Student: The target is a bacterial isochorismatase: MSTALIIVDIQNDYFPNGKMELSNPEKAAVNAAKVLEWFRQNYKDNIFHIQHIASDPGSGFFLPDTEGVEIHETVLPLEHETIINKHFPNSFLKTELESKLKEKGLTKVVVVGMMTHMCIDSTVRAAVDLGYETTLIEDACATRDLSYQDKVVPAEQVHYAFVGALNGMYANVISTDDFLQQN

The starting nanobody is: QVQLQESGGGLVQPGGSLRLSCAASGFTSEISVMSWVRQAPGEGREWVSDIVLLFDSTFYADSVKGRFTIARDNVKNTLYLLMDSLKSDDTAVYYCARPFPHAFSTKSSISHWGQGTQVTVSS

The two are predicted to dock like this:
Amino acid sequence: MSTALIIVDIQNDYFPNGKMELSNPEKAAVNAAKVLEWFRQNYKDNIFHIQHIASDPGSGFFLPDTEGVEIHETVLPLEHETIINKHFPNSFLKTELESKLKEKGLTKVVVVGMMTHMCIDSTVRAAVDLGYETTLIEDACATRDLSYQDKVVPAEQVHYAFVGALNGMYANVISTDDFLQQN
Amino acid sequence: QVQLQESGGGLVQPGGSLRLSCAASGFTSEISVMSWVRQAPGEGREWVSDIVLLFDSTFYADSVKGRFTIARDNVKNTLYLLMDSLKSDDTAVYYCARPFPHAFSTKSSISHWGQGTQVTVSS
Repeated sequence: MSTALIIVDIQNDYFPNGKMELSNPEKAAVNAAKVLEWFRQNYKDNIFHIQHIASDPGSGFFLPDTEGVEIHETVLPLEHETIINKHFPNSFLKTELESKLKEKGLTKVVVVGMMTHMCIDSTVRAAVDLGYETTLIEDACATRDLSYQDKVVPAEQVHYAFVGALNGMYANVISTDDFLQQN
Repeated sequence: QVQLQESGGGLVQPGGSLRLSCAASGFTSEISVMSWVRQAPGEGREWVSDIVLLFDSTFYADSVKGRFTIARDNVKNTLYLLMDSLKSDDTAVYYCARPFPHAFSTKSSISHWGQGTQVTVSS
């Protein structure tokens, strides 16, 4: 199988008691863990954990040497699994992600993680622009409310707007259950 | 606070068996993954086995597959490594560990590794 799992930013600051708590992050993380378990059983060398580390102390979350930057226990990397650090929303930008994918001959990606509107959106678009056949597991992703001036968009609507925009042209958007049943 | 303590090592002949134990204490949240790692004299640490506690899934390095079994006892909250068909190449200090959770942090890695237990396989 030439497919990689890309787990984007499932980190403690997105969870209760974190600095940037999302809407229902636990459900998304459990779904991501199910997909991760499937890869561990079938393609253990095809797993890539993306960990965001804030470059600017003023960012307020994912700060170095904090509990908040740690990958959440639900998807905790195994000792031999690849962890890639990033400092921008796009998981490919200024990282070794593409070089490691090419080294292993991986040409397809399955994406799970956080946030749907930011790091997931930018990573999926970058993967497709680089030529990767991309699948997004939408119920293994989470986001938060967004606002522009006095207009507030609830997290659920943000999520479905962004996955809807990606579906078809950029990615094959499916559920965790669809992924597990097809494989 | 978090403590991992290995035991059960010893001297065995080639072809022999040992059972290593790891007692875990001091955790304030559920542990999701535990590992066995070994270090032979003059070498780096080598991954041996993992257990993913959420799914009771087990994984093994090729060098030990079919000979070693990782297991847990939920009643005693103890992790085991059952080693059969031991070879001289299995001589090492064996550690149980929570996998490294941080690329840049050193704090959790030290506190999540025990002192190790020596396994010596000699003919």

All structures and binding outcomes here are computed predictions, not measurements.

The first round makes S32Y and R98I. Binder S32 hydrogen-bonds to target E73, and binder R98 forms a salt bridge with it. Is the variant a poorer binder than the start?

Tutor: Yes, it is predicted to be poorer, with no reliable pose. Isoleucine cannot form that bridge and tyrosine may crowd the site, but either could be responsible.

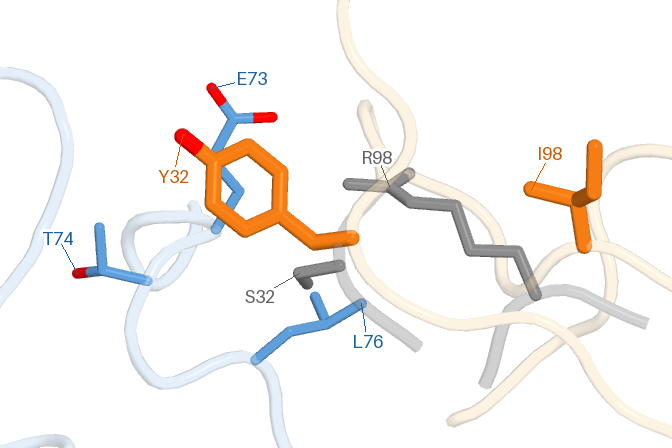
S32Y and R98I near target E73, T74 and L76, with old side chains gray, new ones orange and target residues blue. Only one of the repeated predictions is pictured each time, with dashes for its possible hydrogen bonds; some don't hold up in repeat predictions, and the text doesn't count them.

Student: S57R replaces a serine that hydrogen-bonds to target E37 and Q41. Better, worse or tie?

Tutor: Worse, in the prediction. Its placement is uncertain; arginine may be too long for this spot.

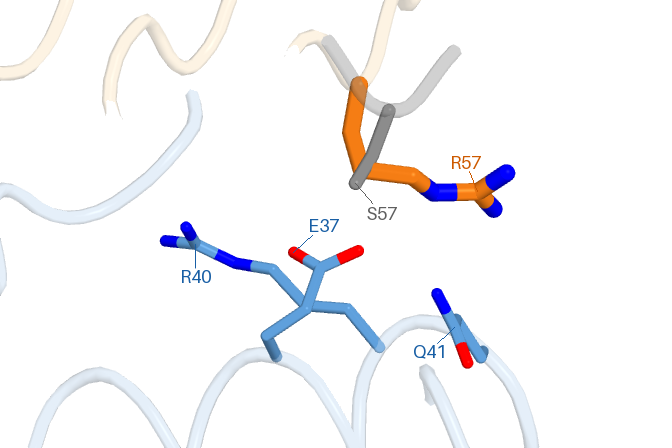
S57R beside target E37, R40 and Q41.

Student: Binder V52 grazes target E37, R40 and L78, while binder F55 rests on target A33, K34 and E37. How do V52T and F55H change binding?

Tutor: They erode predicted binding. No clear pose emerges, perhaps because both make CDR2 more polar.

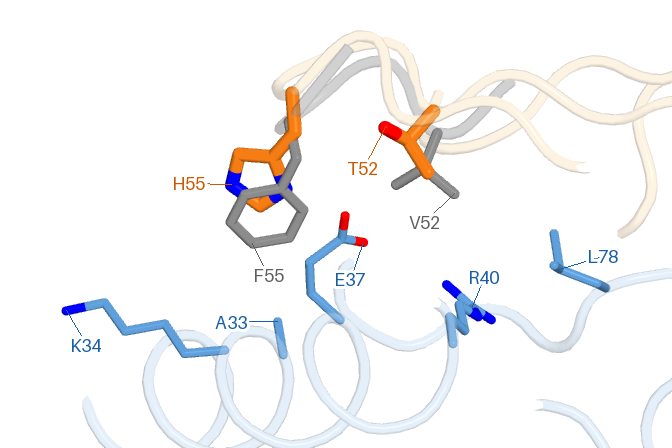
V52T and F55H laid onto the earlier pose, near target A33, K34, E37, R40 and L78.

Student: L54I alters a leucine that just brushes target A33. Is this a poorer binder?

Tutor: Yes, it is modelled as poorer, without a dependable pose. So faint a contact does not explain the loss.

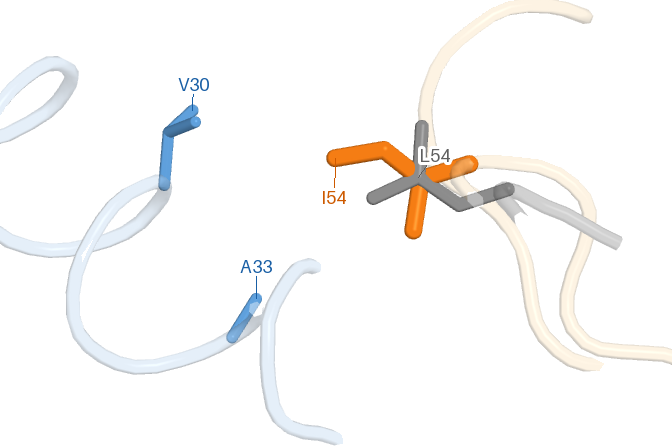
L54I near target V30 and A33.

Student: S108R changes a CDR3 serine with no steady target contact. How would you tag it?

Tutor: Better by prediction, so it becomes the running best. The arginine lies against target L78 and E79 and forms a salt bridge with the latter, probably adding an anchor. The pose also shifts: binder P101 reaches target I71, while binder D50 loses its hydrogen bond to target H80.

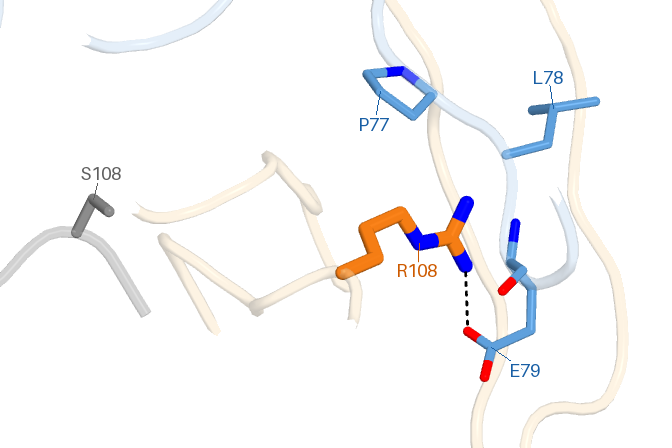
S108R by target P77, L78 and E79, with the old binder laid onto the new pose.

Student: Binder P101 sits against target I71, L76 and P77. What does P101A do?

Tutor: It boosts predicted binding and is kept. Alanine still touches target I71 and P77, and its backbone hydrogen-bonds to target Q51. Removing proline's ring frees the backbone, which may let CDR3 settle; binder A103 now meets target I53.

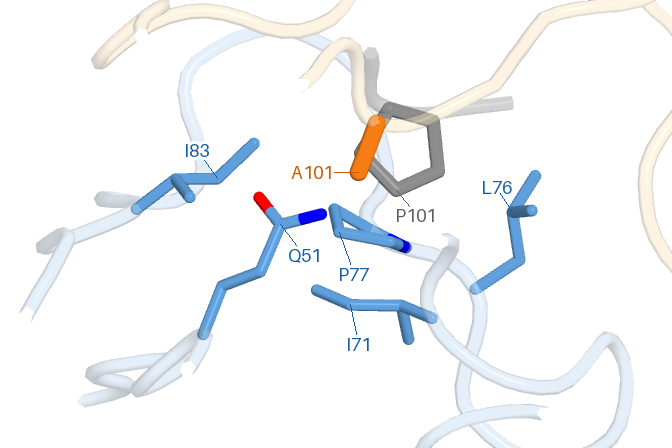
P101A among target Q51, I71, L76 and P77.

Student: Binder P99 leans on target L76, and binder K107 skims target I83. Is the variant with P99L and K107A poorer than the running best?

Tutor: Yes, far poorer in the prediction, with no trustworthy pose. This proline may shape the loop, though neither substitution is tested alone.

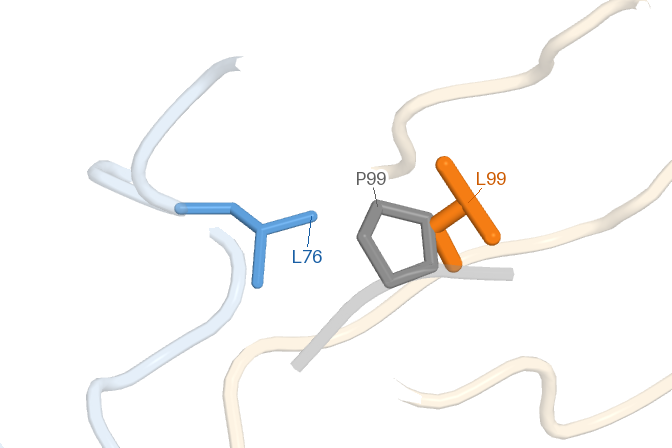
P99L next to target L76.

Student: Binder F100 contacts target E70, and binder R108 holds target P77, L78 and E79. Better, worse or tie for F100Y with R108Y?

Tutor: Far worse, as computed. Binder Y100 only grazes target L76, and binder Y108 makes no lasting contact. Losing the salt bridge is a likely contributor.

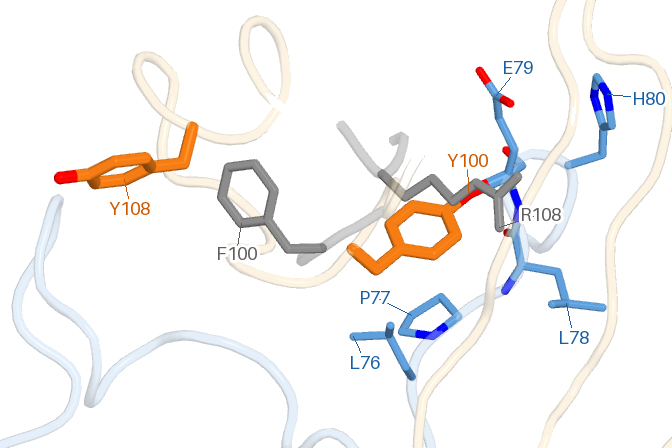
F100Y and R108Y near target L76 through H80, with the old binder laid onto the new pose.

Student: How does F55Y, at the ring lying on target A33, K34 and E37, change binding?

Tutor: It leaves predicted binding about as is, so phenylalanine stays. Tyrosine contacts only target E37, but binder S32 and S57 each gain a hydrogen bond, which may compensate.

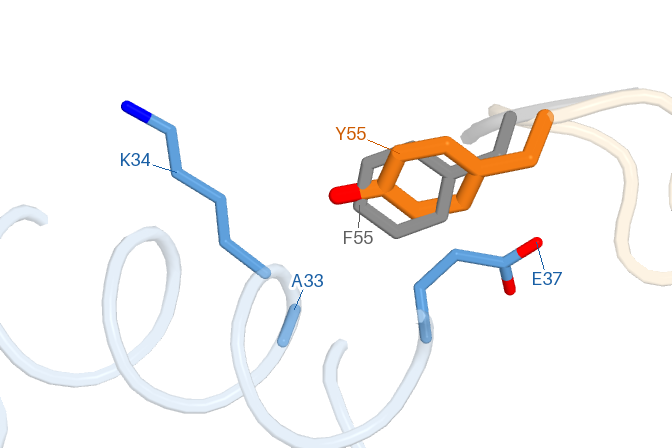
F55Y against target A33, K34 and E37.

Student: Binder S32 touches target E73 and hydrogen-bonds to its backbone. Is the S32G variant poorer?

Tutor: No, it is predicted to bind far better and is carried forward. Glycine scarcely touches target E73, and CDR3 loses several contacts, so the contacts do not explain the gain. Perhaps this position favors minimal bulk.

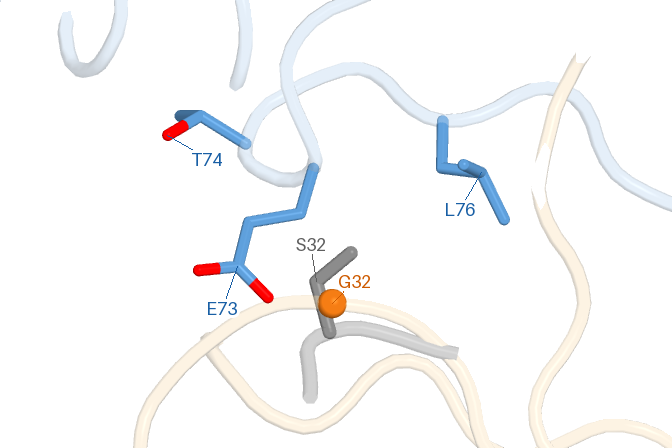
S32G near target E73, T74 and L76.

Student: F55T removes the ring from target A33, K34 and E37. Which tag does it get?

Tutor: Far worse, by prediction. Threonine touches and hydrogen-bonds to target E37, but seems too small to cover this helix face.

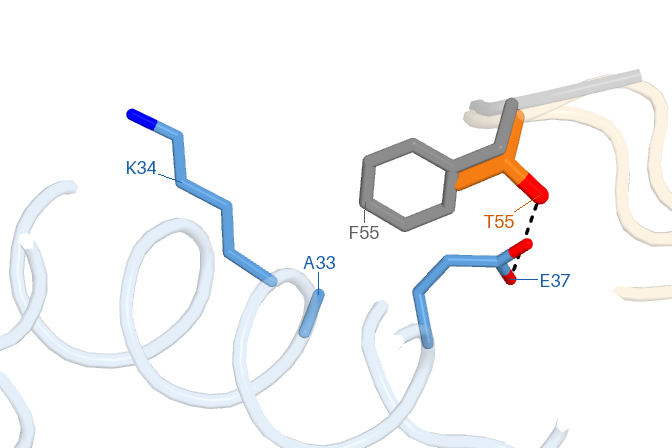
F55T beside target A33, K34 and E37.

Student: And what does F55H alone do at those same three target residues?

Tutor: It sharply erodes modelled binding. Histidine keeps contact with target A33 and E37, so contacts alone do not explain why tyrosine fares better. A larger, less polar ring probably matters.

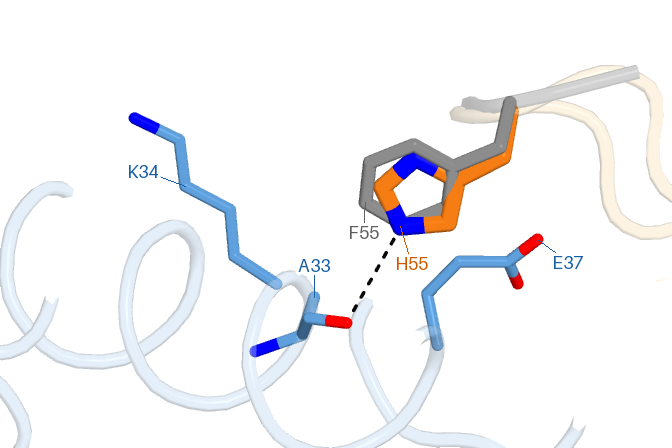
F55H beside target A33, K34 and E37.

Student: Binder I31 rests on target E73, and binder S57 hydrogen-bonds to target E37. Do I31L and S57G give a poorer binder?

Tutor: Yes, a far poorer one is predicted. Leucine keeps its contact, whereas glycine loses the hydrogen bond. That suggests the missing hydroxyl matters, without isolating it.

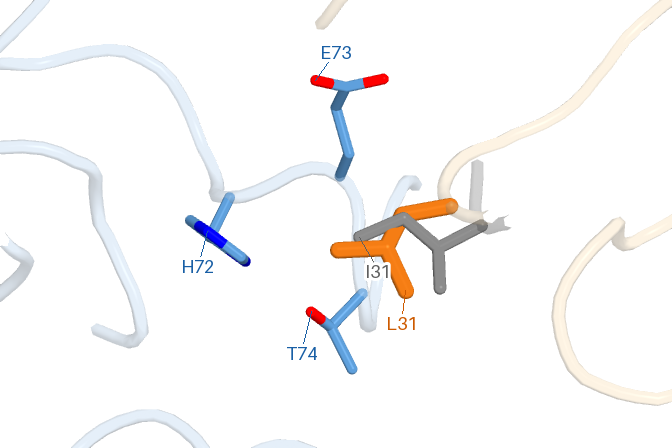
I31L near target H72, E73 and T74.

Student: Binder F59 lies on target R40 and L78, and binder F104 on target I53 and P64. Better, worse or tie for F59Y with F104M?

Tutor: A predicted tie, so neither is kept. Tyrosine adds hydrogen bonds to target E37 and Q41, while methionine retains only target I53. Gain and loss may cancel.

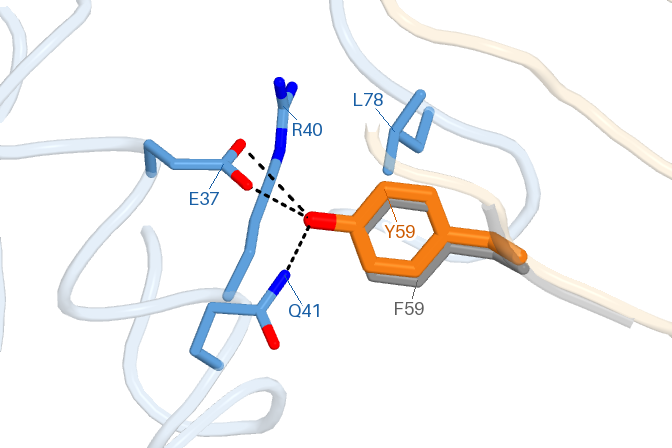
F59Y among target E37, R40, Q41 and L78.

Student: I31Y changes the residue on target E73, and F104G removes the ring from target I53 and P64. How does binding respond?

Tutor: Predicted binding improves, and both join the running best. Tyrosine spreads over target E26, V30, E73 and T74, hydrogen-bonding to the first. The glycine backbone hydrogen-bonds to target N85, and binder A101 regains its bond to target Q51. Wider coverage and a freer loop could each help.

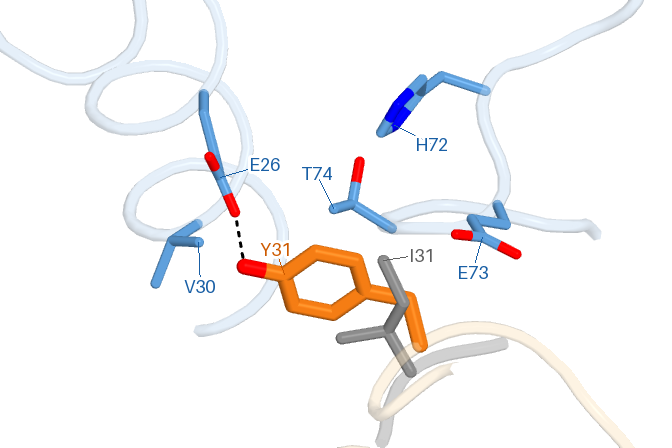
I31Y among target E26, V30, E73 and T74.

Student: Binder F55 covers target A33, K34 and E37, and binder R108 grips target P77 through E79. Is the variant with F55R and R108K poorer?

Tutor: Yes, far poorer as modelled, and no pose is convincing. Losing the aromatic ring probably hurts, and lysine keeps the charge but lacks arginine's flat hydrogen-bonding group. Their effects cannot be separated.

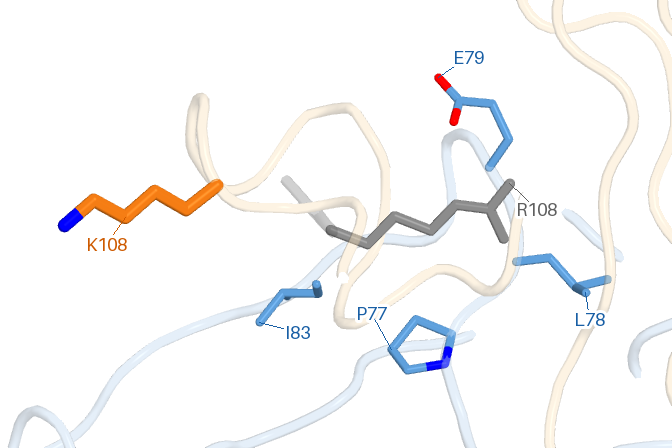
R108K laid onto the earlier pose, near target P77, L78, E79 and I83.

Student: Binder F100 lies against target E70, and binder H102 brushes target Q51 and D65. What is the tag for F100N with H102K?

Tutor: Better in the prediction, and both are kept. Asparagine hydrogen-bonds to target E70, while lysine lightly touches target Q51 and E70. A polar partner and a nearby positive charge may both suit that glutamate.

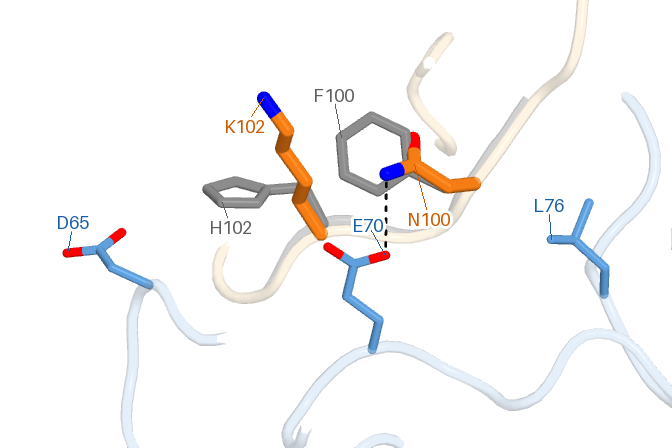
F100N and H102K near target D65, E70 and L76.

Student: Which design is best overall?

Tutor: The one carrying I31Y, S32G, F100N, P101A, H102K, F104G and S108R, predicted to bind far better than the start, with a confidently modelled interface: QVQLQESGGGLVQPGGSLRLSCAASGFTSEYGVMSWVRQAPGEGREWVSDIVLLFDSTFYADSVKGRFTIARDNVKNTLYLLMDSLKSDDTAVYYCARPNAKAGSTKRSISHWGQGTQVTVSS

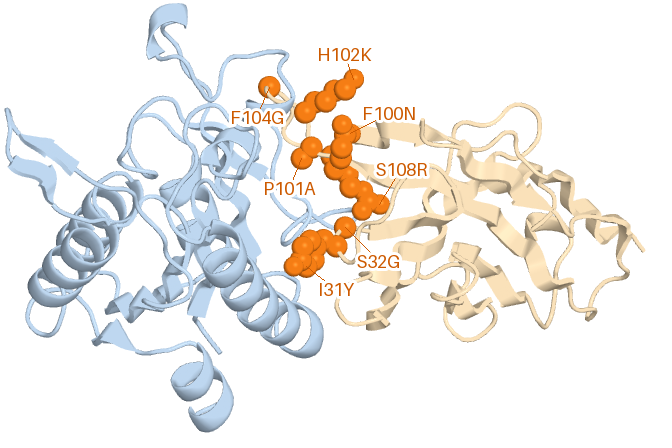
The final complex, with the target pale blue, the binder pale orange and side chains that differ from the start as orange spheres.

Student: What does this target want from a binder?

Tutor: The predictions favor polar or positive partners for its glutamates: binder R108 for target E79, binder R98 for target E73, binder N100 for target E70, binder S57 for target E37 and binder Y31 for target E26. They also favor nonpolar cover, with binder V33, V52, F59 and P99 over target L76 and L78, and phenylalanine or tyrosine at binder position 55 against the helix. Small residues suit binder positions 32 and 101, and possibly 104.

They disfavor threonine or histidine at binder position 55, arginine at 57 and isoleucine at 54. Adding bulk at 32 or replacing binder R98, P99 or R108 also looks risky, though that evidence comes only from paired substitutions.